User: Which surface of the YchJ-like middle NTF2-like domain-containing protein does this 90-residue minibinder cover?

Target: MVACPCGSVREYEACCGRYISGEPAPDPVTLMRARYTAFTRGDLDFIERTCTDDGKSSLDRFEMERSLPKTTFLGFELREATEEPERDTGSVTFAFRYRFQDKEFTQVEIANFRRVDGIWLFNDSVVNPKPATIRVESIGRNEPCPCGSGKKYKKCCGANA

Starting binder: QALFYFLFAVRNGKAILALYQKMRAVIEEFAEEQGPEILEIGYDYLLGSELFADSAEELQAMPEEEITEELLEEYAEEFREDFREELASQ

The two are predicted to dock like this:
Amino acid sequence: MVACPCGSVREYEACCGRYISGEPAPDPVTLMRARYTAFTRGDLDFIERTCTDDGKSSLDRFEMERSLPKTTFLGFELREATEEPERDTGSVTFAFRYRFQDKEFTQVEIANFRRVDGIWLFNDSVVNPKPATIRVESIGRNEPCPCGSGKKYKKCCGANA
Amino acid sequence: QALFYFLFAVRNGKAILALYQKMRAVIEEFAEEQGPEILEIGYDYLLGSELFADSAEELQAMPEEEITEELLEEYAEEFREDFREELASQ
Repeated sequence: MVACPCGSVREYEACCGRYISGEPAPDPVTLMRARYTAFTRGDLDFIERTCTDDGKSSLDRFEMERSLPKTTFLGFELREATEEPERDTGSVTFAFRYRFQDKEFTQVEIANFRRVDGIWLFNDSVVNPKPATIRVESIGRNEPCPCGSGKKYKKCCGANA
Repeated sequence: QALFYFLFAVRNGKAILALYQKMRAVIEEFAEEQGPEILEIGYDYLLGSELFADSAEELQAMPEEEITEELLEEYAEEFREDFREELASQ
């Protein structure tokens, strides 16, 4: 008996395993849980086939094959979900944690879904969204920093962390 | 991290992928000059690159029509200098 990685507390085969095996997800939340589970299992075929054509165009299978074996997924948390069924769209806000190169990270996404021919598919997302906080639009990011360090602005005063 | 922009199709993801590919080409140029061992060092460095992650975040927030080839080349040149410094520190 294997608990589903998506955090639902159900067995994998009765949870995300259904959708990874081919059953269409009934809503965006269910699809997003299944996609997270597929990432933890390295099932790249599922990831690709559950994207819209637009979503597929921004994936790099070479890098997924290189990076996923080096990544440990530590948990998934659903935060918010909405649907506009009359428009065949939906949105899911979620967070997940992972370890990569011995550091732990939390990533937050607002994921957008479209229903195409009755099937929910992942379209795109916004990762770790932030409001604009810098008021130095007159200084190009590659221009010398006004502090006189000799570094580019983004590597000096424009750096946030 | 940079790697998760490729795992979860993101806004302006085609442009972000194009930038990543330009940065990979930079690594390959250094490998032609300094030897093939540079490839694995560079690919691993790029996967964990804060410079790429920051650039990707900026592109994600940008209107698509403002993302030009010239802009992507500017980001790639920043990476070139960043990677040159990284290699010198090894």

Advisor: It covers a hydrophobic patch around target Phe39, Phe96 and Phe100, a strand edge from Ser125 to Val127, and a charged, mostly helical stretch bearing Asp60, Glu63, Arg66 and Lys70. It also reaches toward target Arg141. All structures and outcomes here are computed predictions, not measurements.

User: The first round puts histidine in place of Glu74 and isoleucine in place of Glu78 on the binder's fifth helix. Both glutamates hydrogen-bond to target Asn142, and Glu78 forms a salt bridge with target Arg141. What happens?

Advisor: The pair is predicted to be harmless but no help, so the start remains the running best. Both new residues contact target Glu143, and binder Asp54 now pairs with target Arg141, perhaps compensating.

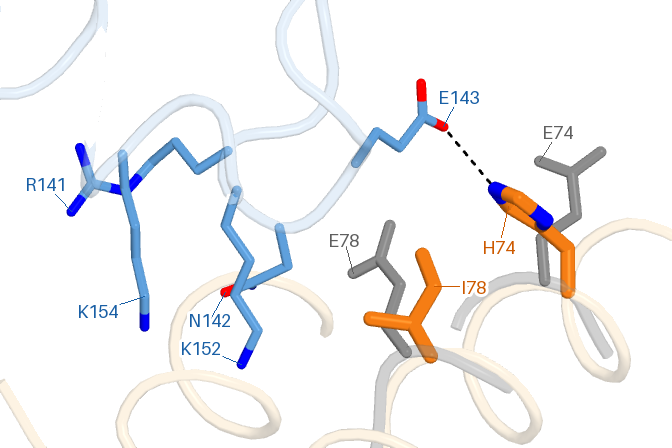
Histidine in place of Glu74 and isoleucine in place of Glu78, with old side chains gray, new ones orange, and target residues including Arg141, Asn142 and Glu143 blue. Each close-up shows one of several predicted models, with close polar atoms joined by dashes; only those that persist from model to model count as bonds in the text.

User: What about phenylalanine in place of Leu7 and isoleucine in place of Leu17? In the first helix, Leu7 touches target Phe39 and Met64; in the second, Leu17 touches target Ser58 and Asp60.

Advisor: They are computed to be neutral and are not kept. Phe7 additionally reaches target Ser67 and Leu68, while Ile17 meets target Ser58 and Leu59. Both sites stay hydrophobic, which may explain the tolerance.

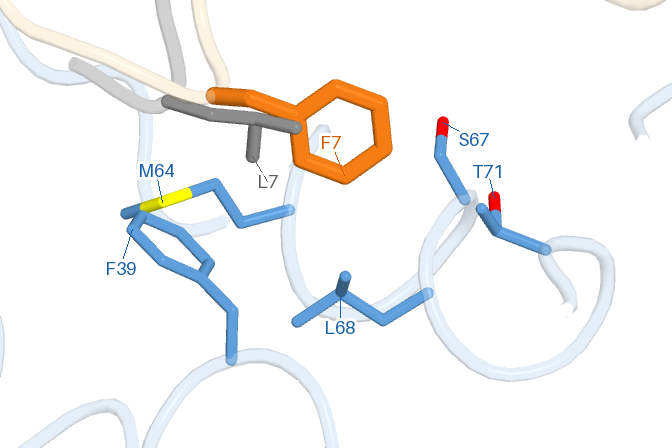
Phenylalanine in place of Leu7, beside target Phe39, Met64, Ser67 and Leu68.

User: And glycine in place of Val10, in a loop, with arginine in place of Gln60, in the fourth helix? Both old residues rest against target Val127, and Gln60 hydrogen-bonds to its backbone.

Advisor: The variant is about level by the score, so the start stays. Gly10 only grazes target Ser125, and Arg60 finds no lasting partner. The binder shifts, bringing its Tyr5 and Phe6 against target Phe39, which may offset the losses.

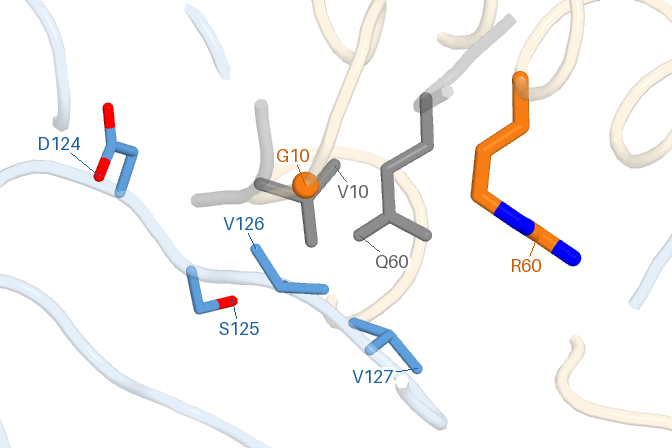
Arginine in place of Gln60 and glycine in place of Val10, near target Asp124 through Val127.

User: Suppose isoleucine goes in place of Arg24 and aspartate in place of Glu57. Arg24, in the second helix, pairs with target Asp60 and Glu63 and touches Phe62; Glu57, in the fourth, pairs with target Lys130.

Advisor: This is predicted to impair binding and is dropped. The binder cannot be placed reliably, so its new contacts are unknown. Removing a positive charge beside acidic residues is a plausible cost, but neither mutation is isolated.

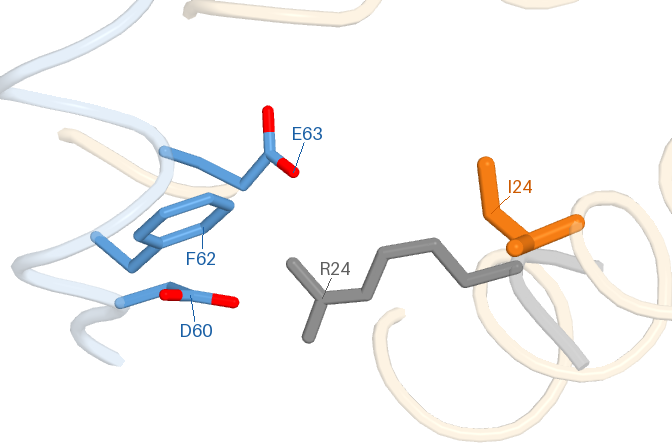
Isoleucine in place of Arg24, with target Asp60, Phe62 and Glu63.

User: How does tryptophan in place of Leu17 fare alongside aspartate in place of Glu78? The leucine lies against target Ser58 and Asp60, the glutamate against target Arg141 and Asn142.

Advisor: The combination is computed to be unfavorable, leaving the running best unchanged. No trustworthy arrangement of the complex emerges, so contacts cannot explain why.

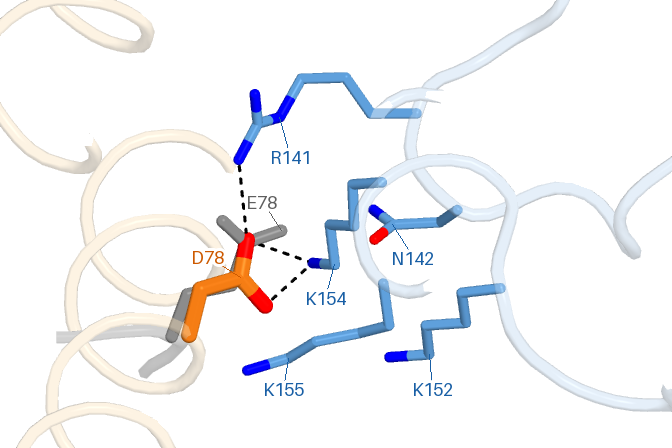
Aspartate in place of Glu78, with target Arg141, Asn142 and nearby lysines.

User: The next round has serine in place of Tyr20, a second-helix residue that leans on target Glu63 and hydrogen-bonds to it. What follows?

Advisor: It is predicted to improve binding greatly, and this variant becomes the running best. Ser20 hydrogen-bonds to target Asp60 instead. Binder Lys14 gains a backbone hydrogen bond with target Ser58, and binder Phe4 trades target Thr71 and Tyr98 for Gln107 and Val127. A small polar side chain probably lets the helix settle better against this acidic stretch.

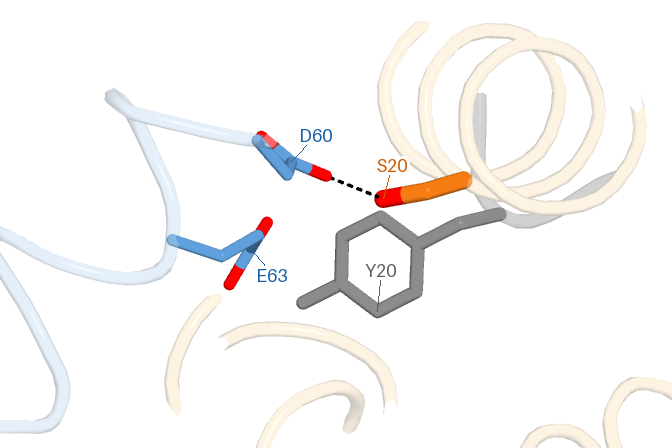
Serine in place of Tyr20, beside target Asp60 and Glu63.

User: On that background, what does histidine in place of Tyr43 do? This third-helix tyrosine sits against target Phe62 and Arg66.

Advisor: The mutation is predicted to be harmful, so tyrosine stays. His43 keeps the same neighbors, but binder Glu40 and Leu47 lose their hold on target Arg66. The larger ring may help position that arginine.

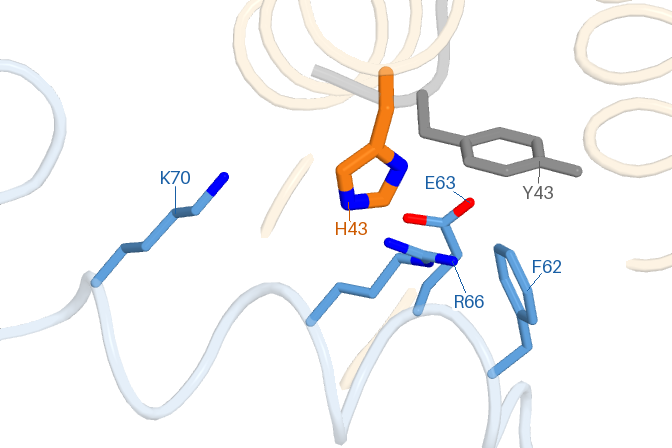
Histidine in place of Tyr43, among target Phe62, Glu63, Arg66 and Lys70.

User: Consider proline in place of Ala2 and tyrosine in place of Gln60. Ala2, in the opening loop, has no stable target contact, and Gln60 bonds to the backbone of target Val127.

Advisor: Together they are computed to be favorable, and both carry forward. Tyr60 keeps the hydrogen bond and also packs against target Val127, while Pro2 just brushes target Tyr98. Binder Ala9 gains a backbone hydrogen bond with target Ser125. Better packing along the strand or a stiffer chain end could contribute; the two mutations are not separated.

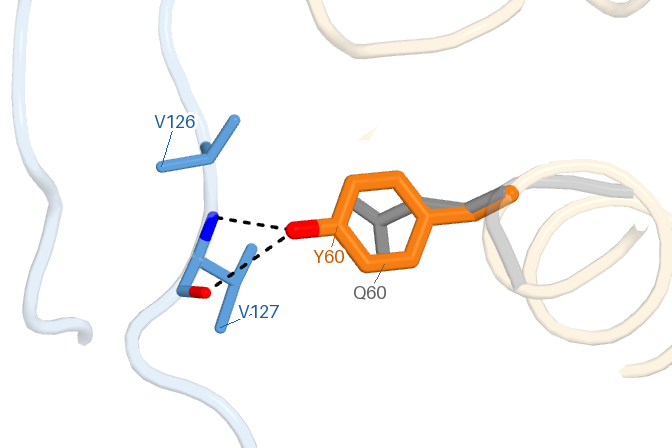
Tyrosine in place of Gln60, near target Val126 and Val127, with the old binder overlaid on the new pose.

User: What of lysine in place of Arg24 and leucine in place of Glu58? Arg24 still engages target Asp60, Phe62 and Glu63, while Glu58, in the fourth helix, skims target Arg141.

Advisor: The variant is far inferior by the score and is set aside. Lys24 preserves the salt bridges, and Leu58 makes no consistent contact, so the contacts do not account for so large a drop.

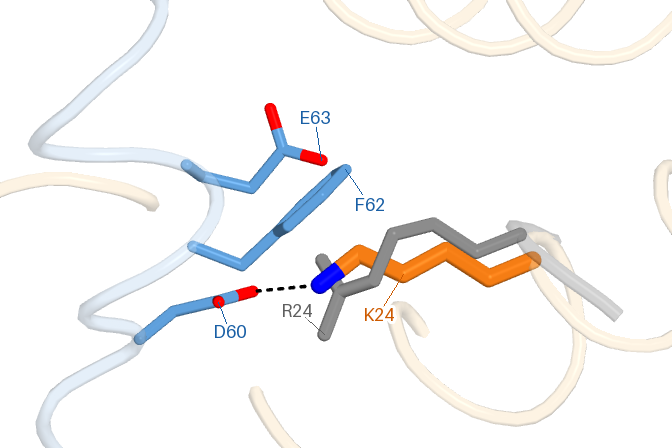
Lysine in place of Arg24, beside target Asp60, Phe62 and Glu63.

User: And lysine in place of Tyr43, whose ring meets target Phe62 and Arg66, plus glutamine in place of Glu58, which hardly reaches target Arg141?

Advisor: These are predicted to impair binding severely, and neither is retained. Lys43 touches the same residues and Gln58 has no steady partner, while binder Ala9 and Lys14 lose backbone hydrogen bonds to the target. A positive charge may sit poorly beside target Arg66, though the glutamine could share the blame.

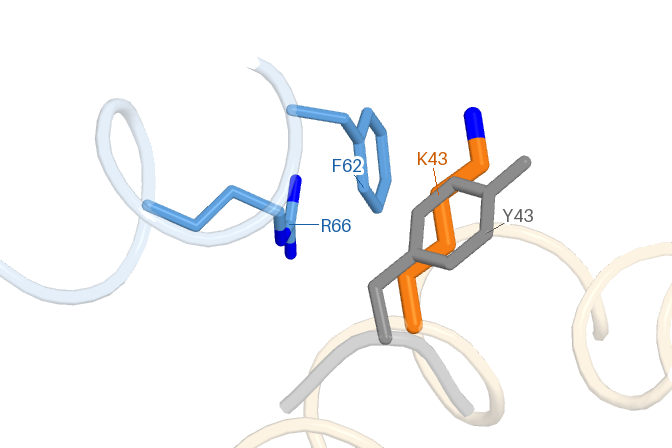
Lysine in place of Tyr43, next to target Phe62 and Arg66.

User: Binder Val10 now makes only light contact with target Ser125. How does serine in place of Val10 compare?

Advisor: It is computed to be unfavorable, so valine remains. Ser10 makes the same faint contact, but binder Leu7 loses target Leu68 and binder Phe8 loses target Phe96. Valine may support the local shape, although glycine was tolerated earlier, in another background and with a second mutation.

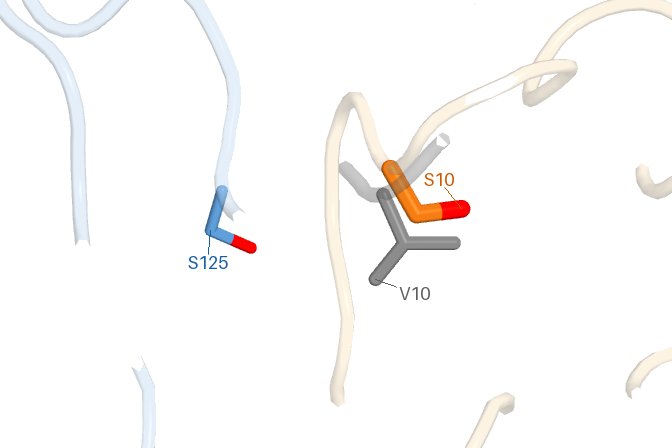
Serine in place of Val10, near target Ser125.

User: This round puts methionine in place of Phe4 and lysine in place of Glu58. Phe4, in the first helix, rests on target Gln107, and Glu58 grazes target Arg141. What is the prediction?

Advisor: They are predicted to leave binding about unchanged, and the running best stands. Met4 still meets target Gln107, and Lys58 has no regular contact. An aromatic ring appears dispensable at binder position 4. The tolerance at position 58 also hints that Arg24 and Tyr43 mattered more in the earlier pairs.

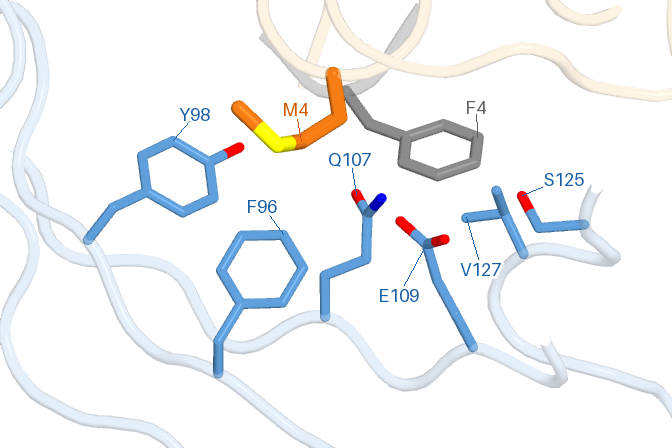
Methionine in place of Phe4, among target Phe96, Tyr98, Gln107 and Val127.

User: What about leucine in place of Ser20, which hydrogen-bonds to target Asp60?

Advisor: Leucine is inferior by the score, and serine stays. Leu20 presses against target Asp60 and Glu63 without that bond. The binder moves, and its Leu7 and Phe8 lose some packing. As with tyrosine, bulk seems ill suited to this spot.

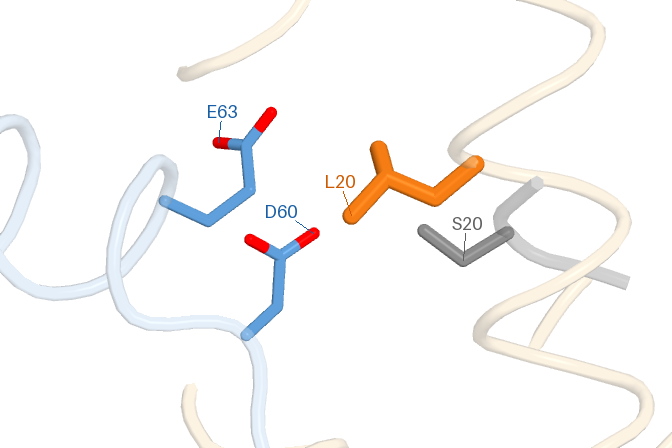
Leucine in place of Ser20, beside target Asp60 and Glu63.

User: Take lysine in place of Phe52 and glutamate in place of Ala61. Neither fourth-helix residue touches the target consistently. How does that fare?

Advisor: The pair is predicted to be helpful and joins the running best. Lys52 forms a salt bridge with target Glu63, while Glu61 has no steady partner. The binder shifts, and its Ala9 gains contact with target Asp124 but loses a backbone hydrogen bond. The new charge pairing is a plausible cause, though lysine is never tested alone.

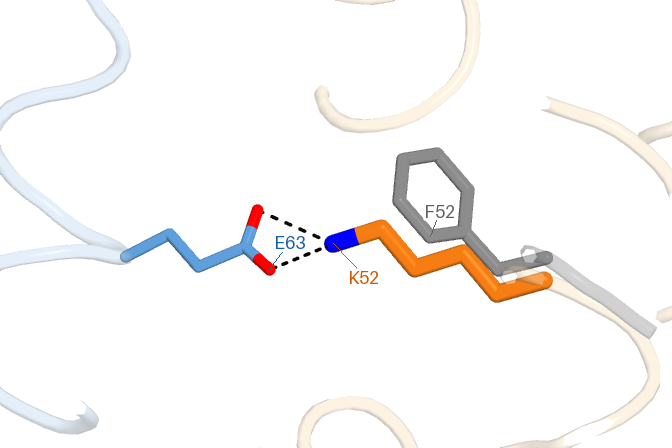
Lysine in place of Phe52, with target Glu63.

User: And glutamine in place of Leu17 with phenylalanine in place of Leu47? Leu17 touches target Ser58 and Asp60; Leu47, in the third helix, nestles among target Arg66, Ser67, Lys70 and Phe100.

Advisor: This is computed to be strongly unfavorable and is discarded. Gln17 bonds to the backbone of target Leu59. Phe47 meets target Phe62, Glu63 and Arg66, leaving Ser67, Lys70 and Phe100. The ring may not fit leucine's niche, or binder position 17 may need a hydrophobic side chain.

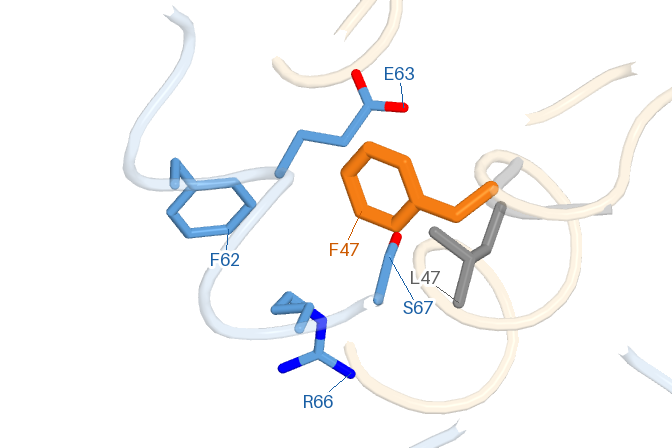
Phenylalanine in place of Leu47, near target Phe62, Glu63, Arg66 and Ser67, with the old binder overlaid on the new pose.

User: Which design ranks highest overall?

Advisor: The one carrying Pro2, Ser20, Lys52, Tyr60 and Glu61, which is far superior to the start by the score.

Its sequence: QPLFYFLFAVRNGKAILALSQKMRAVIEEFAEEQGPEILEIGYDYLLGSELKADSAEELYEMPEEEITEELLEEYAEEFREDFREELASQ

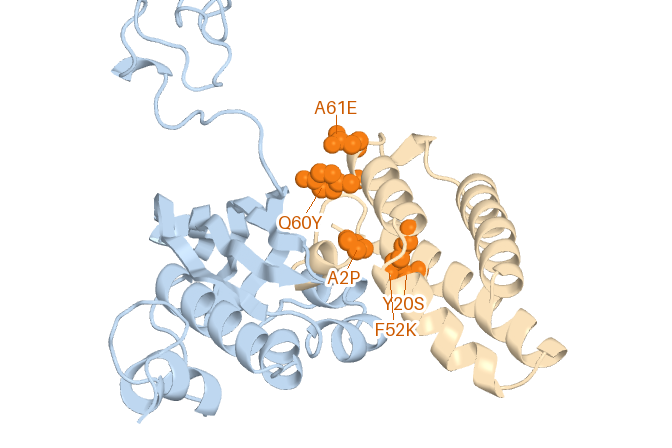
The whole final complex, with the target pale blue, the binder pale orange, and side chains that differ from the start as orange spheres.

User: What does this target want from a binder?

Advisor: The predictions favor hydrophobic side chains at binder positions 3, 7 and 47 against the target's phenylalanine patch, and a medium aliphatic one at 17. Along the strand edge, binder Ala9 still pairs backbone to backbone with target Ser125, and binder Tyr60 bonds to target Val127.

On the charged stretch, they favor complementary charges: binder Arg24 and Lys52 face target Asp60 and Glu63, while binder Glu40 and Asp44 face target Arg66 and Lys70. They also prefer a small polar residue at binder position 20 and tyrosine at 43.

They argue against bulk at binder position 20, histidine at 43 and serine at 10. Replacing binder Arg24 or Leu47, or putting lysine at 43 or tryptophan or glutamine at 17, also looks risky, though that evidence comes only from paired mutations.